Mutations at the interface of a minibinder designed against UspA

The target was the putative universal stress protein UspA from Nonlabens ulvanivorans: MHVIKNAKVPVIGVPQNYRFKQPKEILFTTDYHTNENHIGMELLEDICNKNISRLIFLNAYEGSSLTQQQVANMESLDVFFKRDAHLTQIAKGMDVLEAMEDFQSRHGIDLLVLVHNKHNFFENLLFKPVVKKVVHHSDVPFFILPN

The starting binder was a 78-residue minibinder: PEVKFVNTDPEVDVADYKDTVEAVVDFVREFVPDLFGDGYTNEATAQVVDGMVQVTVRISDEDGNVLVTARKMVPRLQ

Backbone model:
């Protein structure tokens, strides 16, 4: 997985026994330290548009409000994906792992999207054994937007 | 709890887009069903964007914090 940490292009990870499924339900877990100008975001929008995907932005709120810059980034992503059906959720009272587990327990996800950056603790969670056990039991492919 | 239709754009009546509102509400309910209970406010609005209509469903808590925003664009009805 060290290749993913150093990648300068979008990376798609596919589980070993994955059978291709059109990505209709896409979960984008983000802390909003990125916006539409991030490398790979145009590719993600193209995937959503071509497959008529439903895109879910999930942010875990543990008691800290989004900064003004994070709100601006959230709004810019909203505009960037305006042509696609999308939902923005703030998971109140949960850490990111709890929010992802809760979300996936209630609905199937076809593609998990993460952003690789130094503020993105989701990357560190994805490669922990606990996250691998819970999140990847469903054999969901993932799409990493590079740093 | 019922989704309240709120007109915010004078060029469009959200009630004309009831089927789209229902589709967006169904989208929200699939992913966050717990937010359709007591203590939450659910509103639907419609806005003209790039010659189309963007339907928005928002869910807020008792403090006014928006927890969910869901959107879909459809052709403008005439």

The site centered on an exposed target strand, H86 to Q89. The binder's third strand paired with this stretch, L67, T69 and R71 forming backbone hydrogen bonds with target I90, T88 and H86. Alongside, the binder's first helix laid F27 and F31 over target I56 and its neighbors, and salt bridges reached target R54, D78, K82 and K92.

All structures and binding effects described here were computed, not measured. Each design was made by mutating the baseline, the best binder up to that point.

Design 1 carried Q54N, and its predicted binding was far worse than the baseline's. Binder Q54, in the second strand, had only grazed target K82, yet the mutant could not be placed reliably on the target. So slight a contact did not explain the loss.

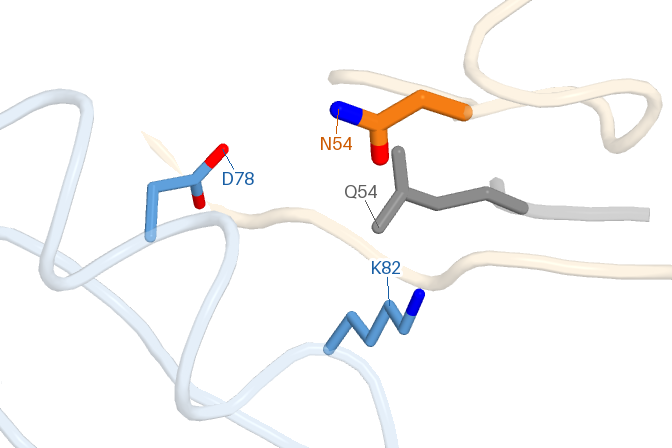
Q54N near target D78 and K82, with the old side chain gray, the new one orange and target residues blue. Only one of the repeated predictions is pictured each time, with dashes for its possible hydrogen bonds; the text follows the consensus of the predictions, so the two can differ.

In design 2, V68I was predicted to leave a far poorer binder. Binder V68, in the pairing strand, had rested against target L87, and no dependable complex emerged with isoleucine. The position may have had little room for an extra carbon.

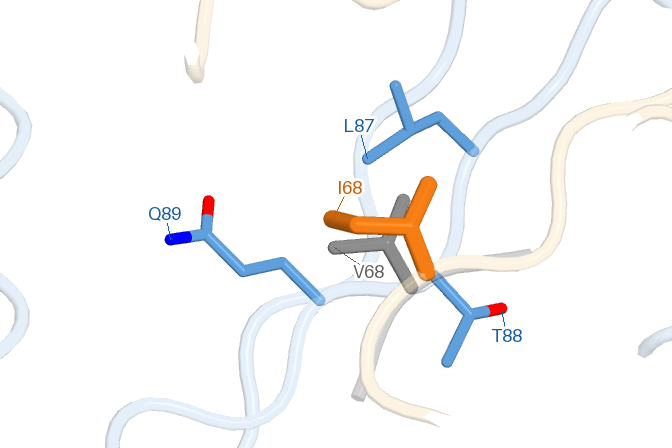
V68I beside target L87, T88 and Q89.

Design 3, with F27M, was computed to underperform the baseline by a wide margin. The binder's F27 ring had covered target R54, I56, A85, H86 and L87, whereas with methionine the binding mode was uncertain. A flexible chain was probably a poor substitute for a flat ring on this broad patch.

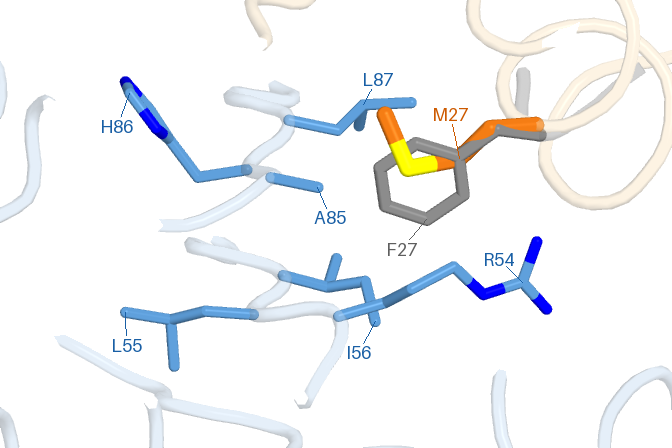
F27M among target R54, I56, H86 and L87.

Design 4 combined F31L, V32A, F36M and R71S, and its modelled binding was far worse. Binder F31 had contacted target I56, F103 and H107, V32 had met target Q89, and R71 had formed a salt bridge with target D78; F36 had no steady partner. No reliable complex was obtained. Lost nonpolar surface and the missing charge were both plausible causes.

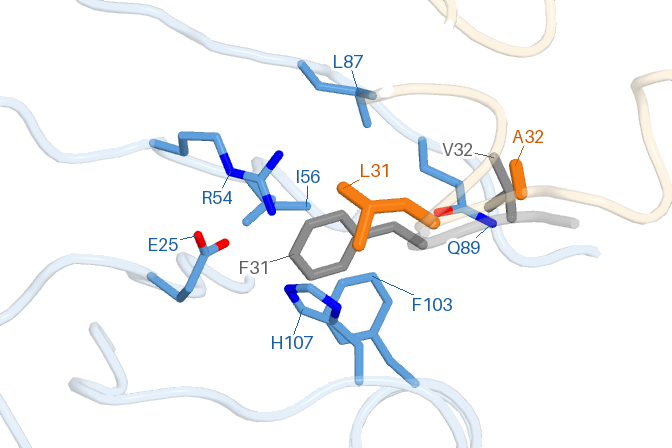
F31L and V32A with target I56, Q89, F103 and H107.

In design 5, F27R, D61L, R71K and M73Y were predicted to give a far poorer binder, with no well-defined position on the target. Arginine put a charge where the binder's ring had lain beside target R54, which may have repelled it. D61L also removed the acid that had paired with target K92, and M73Y added bulk near target K82, so no single cause could be assigned.

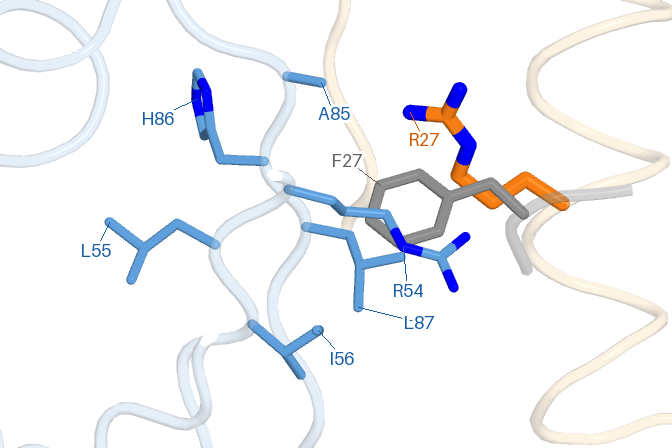
F27R facing target R54, I56 and L87.

Design 6, with V28Q and V32M, fell far short of the baseline in the prediction. The two binder valines had touched target L87 and Q89, respectively, and the mutant's placement was unresolved. A polar amide may have suited the leucine poorly, although its effect was not isolated.

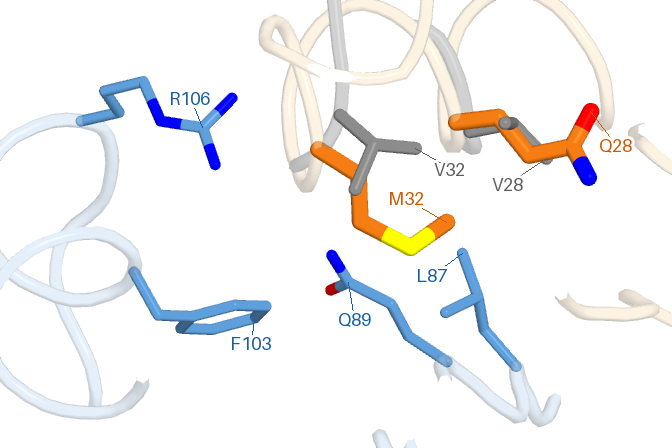
V28Q and V32M laid onto the earlier design's pose, near target L87, Q89 and F103.

After V28I, D50P, N65Q and M73I in design 7, predicted binding was far worse, and no trustworthy complex formed. Binder V28 had contacted target L87, N65 had brushed target K92, and both D50 and M73 had engaged target K82. Removal of the D50 salt bridge or the backbone constraint of proline could have contributed.

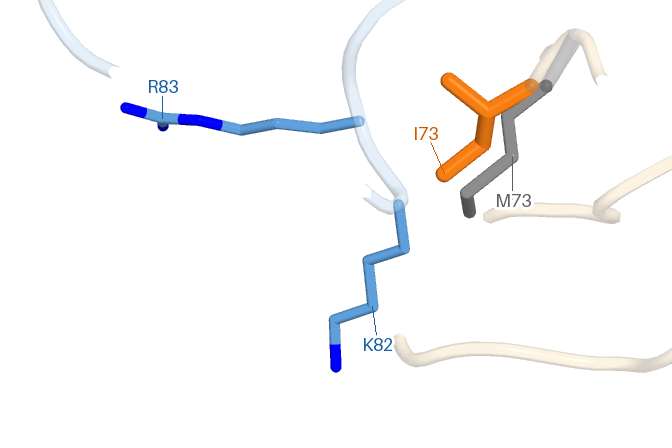
M73I next to target K82 and R83.

In design 8, F27W and M73L were predicted to make a far better binder. Binder W27 kept all the phenylalanine's partners and also reached target L55. Binder L73 only skimmed target K82 and R83, where methionine had rested on K82, and binder V32 loosened from target Q89. Fuller coverage by the larger indole ring was the likelier explanation, though the mutations were not tested separately. Both entered the baseline.

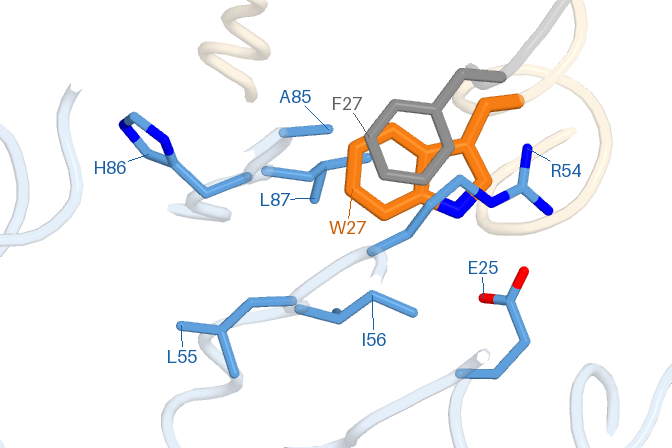
F27W among target E25, R54, L55, I56 and L87.

Design 9, with E30G, V32A, L67V and A70L, greatly underperformed this baseline in the calculation and could not be positioned with confidence. E30G removed the salt bridge to target R54 and put a flexible glycine in the binder's helix, while A70L enlarged a side chain already against target L87. Either might have mattered, as might the trimming of binder V32 and L67.

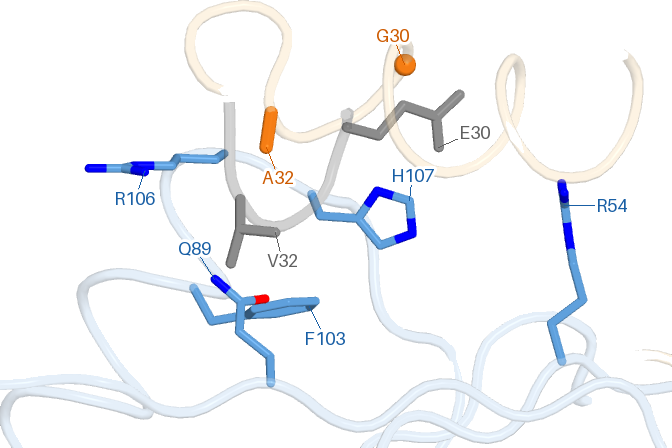
E30G and V32A with target R54, Q89 and F103.

Design 10 carried W27F and R71S, and its predicted binding was far worse, with no settled binding mode. The binder gave up both the larger ring that had reached target L55 and the charge that had paired with target D78. Since phenylalanine had supported a defined complex at the start, the missing charge probably contributed.

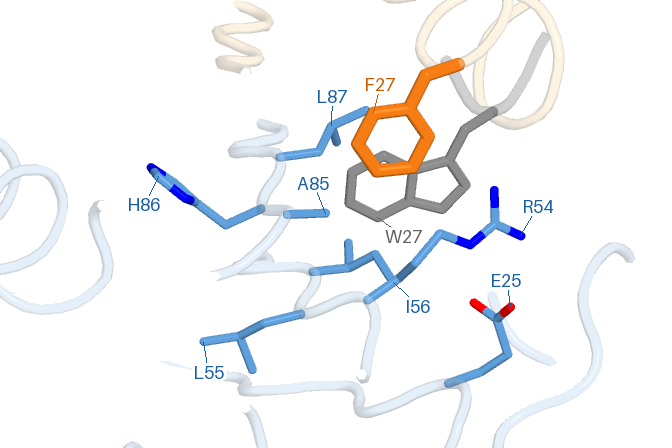
W27F against target R54, L55, I56 and L87.

In design 11, F31D was predicted to leave a poorer binder. Binder F31 had contacted target I56, L87 and F103; aspartate lost I56 but hydrogen-bonded to target H107 and, through the backbone, R106. Binder D61 gained a salt bridge to target K92, but W27 and V28 parted from target L55 and L87, respectively. The polar contacts apparently did not repay the cost of placing a charge on a hydrophobic surface.

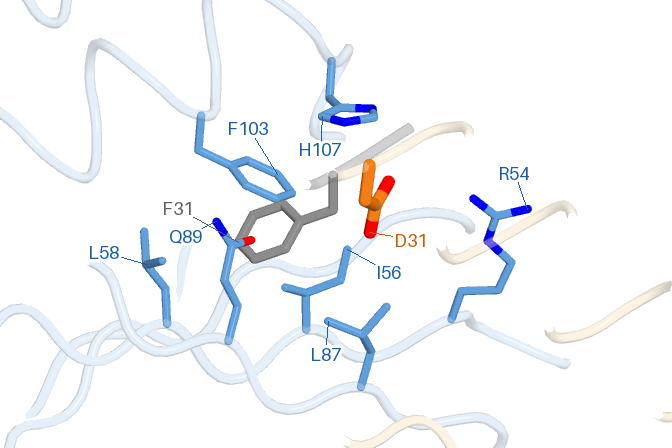
F31D near target I56, L87, F103 and H107.

Design 12, with V66L, was predicted to outbind the baseline. In the binder loop preceding the third strand, valine had scarcely reached target I90, whereas the longer leucine lay against it. Binder V68 also gained contact with target M94. The added nonpolar contact probably accounted for the gain, and V66L was carried forward.

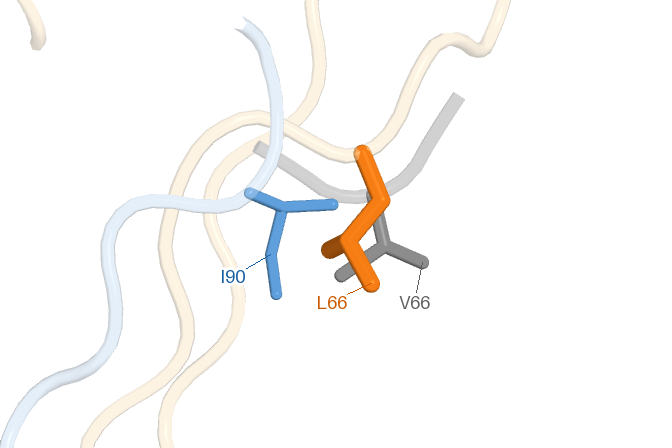
V66L beside target I90.

After L67V in design 13, modelled binding was on par with the baseline's. Binder V67 kept the backbone hydrogen bond to target I90, added one to A91, and touched A91 and M94. These additions brought no evident benefit, perhaps because the essential strand pairing was already in place. The baseline kept leucine.

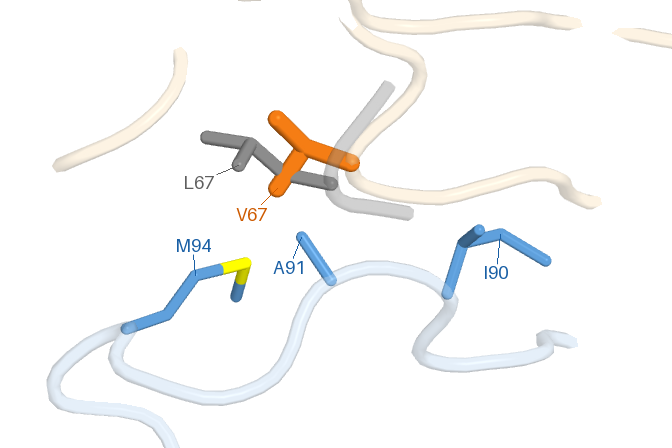
L67V with target I90, A91 and M94.

In design 14, W27F, Q54L, D63N and R76K were predicted to yield a far poorer binder, whose placement was uncertain. In the baseline, binder W27 now also hydrogen-bonded to target E25, which a phenylalanine ring cannot do. Binder D63 and R76 had no steady target partners, and Q54 only grazed target K82. As in design 1, replacing that glutamine may have carried a cost not visible in the contacts.

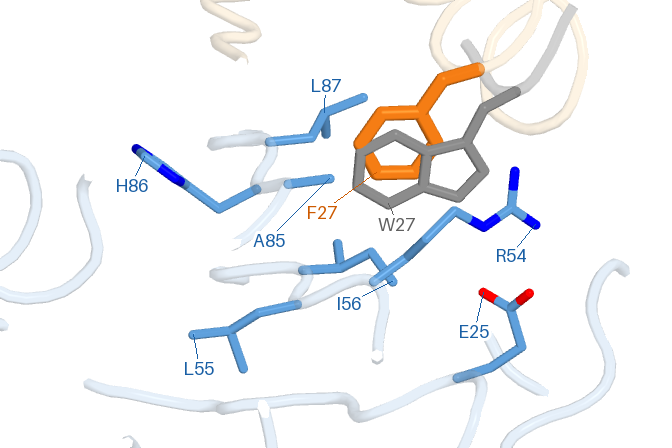
W27F near target E25, R54 and L55.

Design 15, with F31I, V32F, G37E and R71K, was computed to outbind the baseline. Binder I31 kept target I56 and exchanged L87 and M100 for F103. In the adjoining loop, binder V32 had only brushed target A99, but F32 lay against L87, M94 and A99. Binder K71 preserved the salt bridge to target D78, and E37, like the glycine before it, made no steady contact. Moving the ring one position along may have covered the hydrophobic surface better, but no mutation was isolated. All four were carried forward.

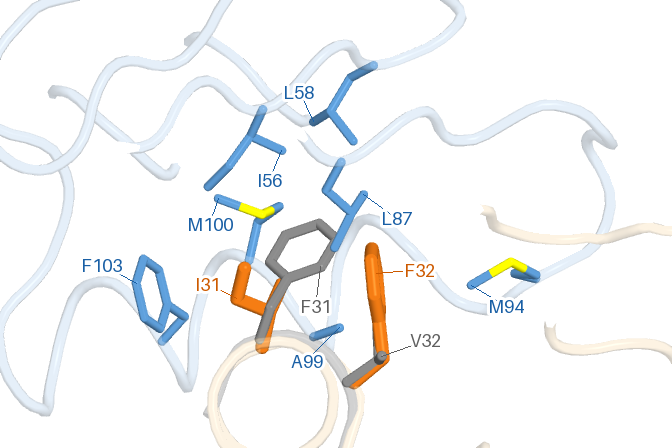
F31I and V32F among target I56, L87, M94, A99 and F103.

Design 16 carried I31V and L35V, and its predicted binding was level with the baseline's. Binder V31 kept target I56 and F103, adding L87 and a backbone hydrogen bond to R106, while binder F32 gained target I56 and L58. However, binder V35 lost the leucine's contact with target M94, and W27 lost its bond to target E25. Gains and losses appeared to cancel, and the baseline stood.

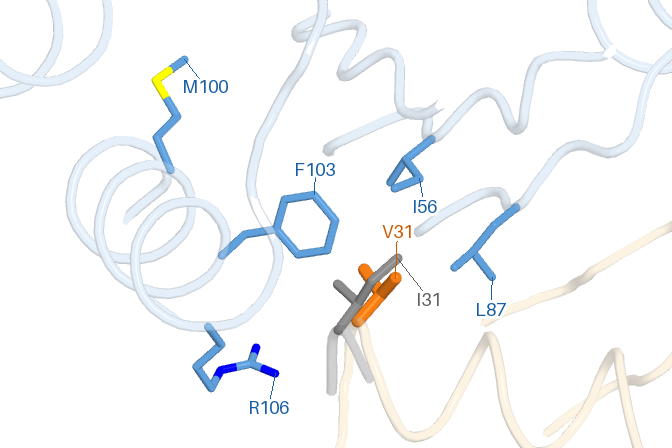
I31V with target I56, L87, F103 and R106.

In design 17, W27F and K71R were predicted to leave a poorer binder. Phenylalanine lost the hydrogen bond to target E25 and the contacts with L55 and A85. Arginine kept the salt bridge to target D78 and the backbone bond to H86, but no longer rested on that histidine. Binder E30 lost a backbone bond to target R106, while I31 gained target H107. The smaller ring seemed the likelier cause of the decline.

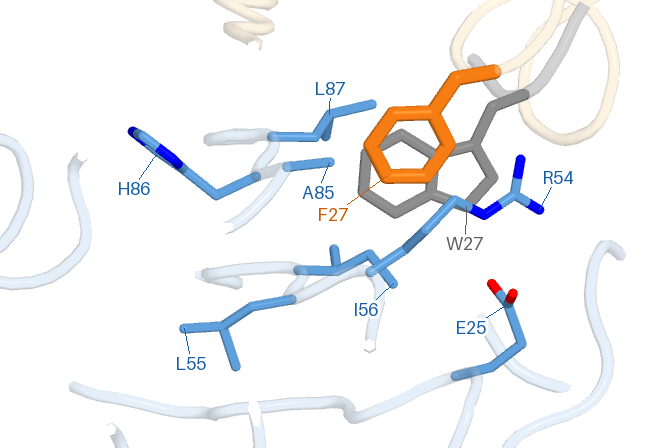
W27F beside target E25, L55 and A85.

Design 18, with W27F, L66P, T69I and K71R, was predicted to underperform the baseline severely. Binder F27 again lost target E25, L55 and A85, although P66 still touched target I90 and I69 kept the backbone bond to target T88. Binder I31 traded target I56 for H107, and target R106 engaged binder F32 and D34 instead of E30. The steeper fall than in design 17 implicated L66P, T69I or both, possibly through strain near the pairing strand; their own contacts did not explain it.

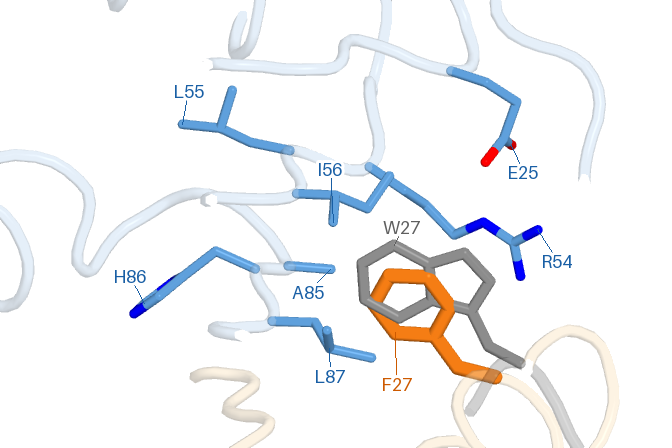
W27F with target E25, I56, H86 and L87.

The best binder overall was design 15, which carried F27W, F31I, V32F, G37E, V66L, R71K and M73L. Its interface was modelled with confidence, and it was predicted to bind far better than the starting binder. Its sequence was: PEVKFVNTDPEVDVADYKDTVEAVVDWVREIFPDLFEDGYTNEATAQVVDGMVQVTVRISDEDGNLLVTAKKLVPRLQ

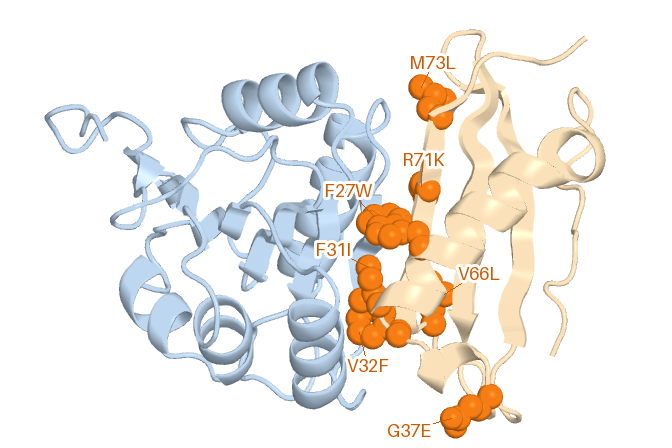
The final complex, with the target pale blue, the binder pale orange and side chains that differ from the start as orange spheres.

Taken together, the predictions favored a binder that paired its backbone at positions 67, 69 and 71 with target I90, T88 and H86 and covered the neighboring hydrophobic surface. At binder position 27 they favored tryptophan, which spanned target R54 to I56 and A85 to L87 and could hydrogen-bond to E25. Isoleucine or valine at binder position 31, together with phenylalanine at 32, suited the surface formed by target I56, L87, M94, A99 and F103, and leucine at 66 reached target I90. The best design also retained small nonpolar residues at 28, 68 and 70 around target L87, a positive charge at 71 for target D78, and acids at 30 and 50 for target R54 and K82.

The predictions disfavored methionine at binder position 27, aspartate at 31, isoleucine at 68 and, for reasons the contacts did not reveal, asparagine at 54. Designs that removed salt-bridging side chains, introduced proline or placed arginine at 27 were also predicted to bind much more weakly, although those changes were only examined in combination with others.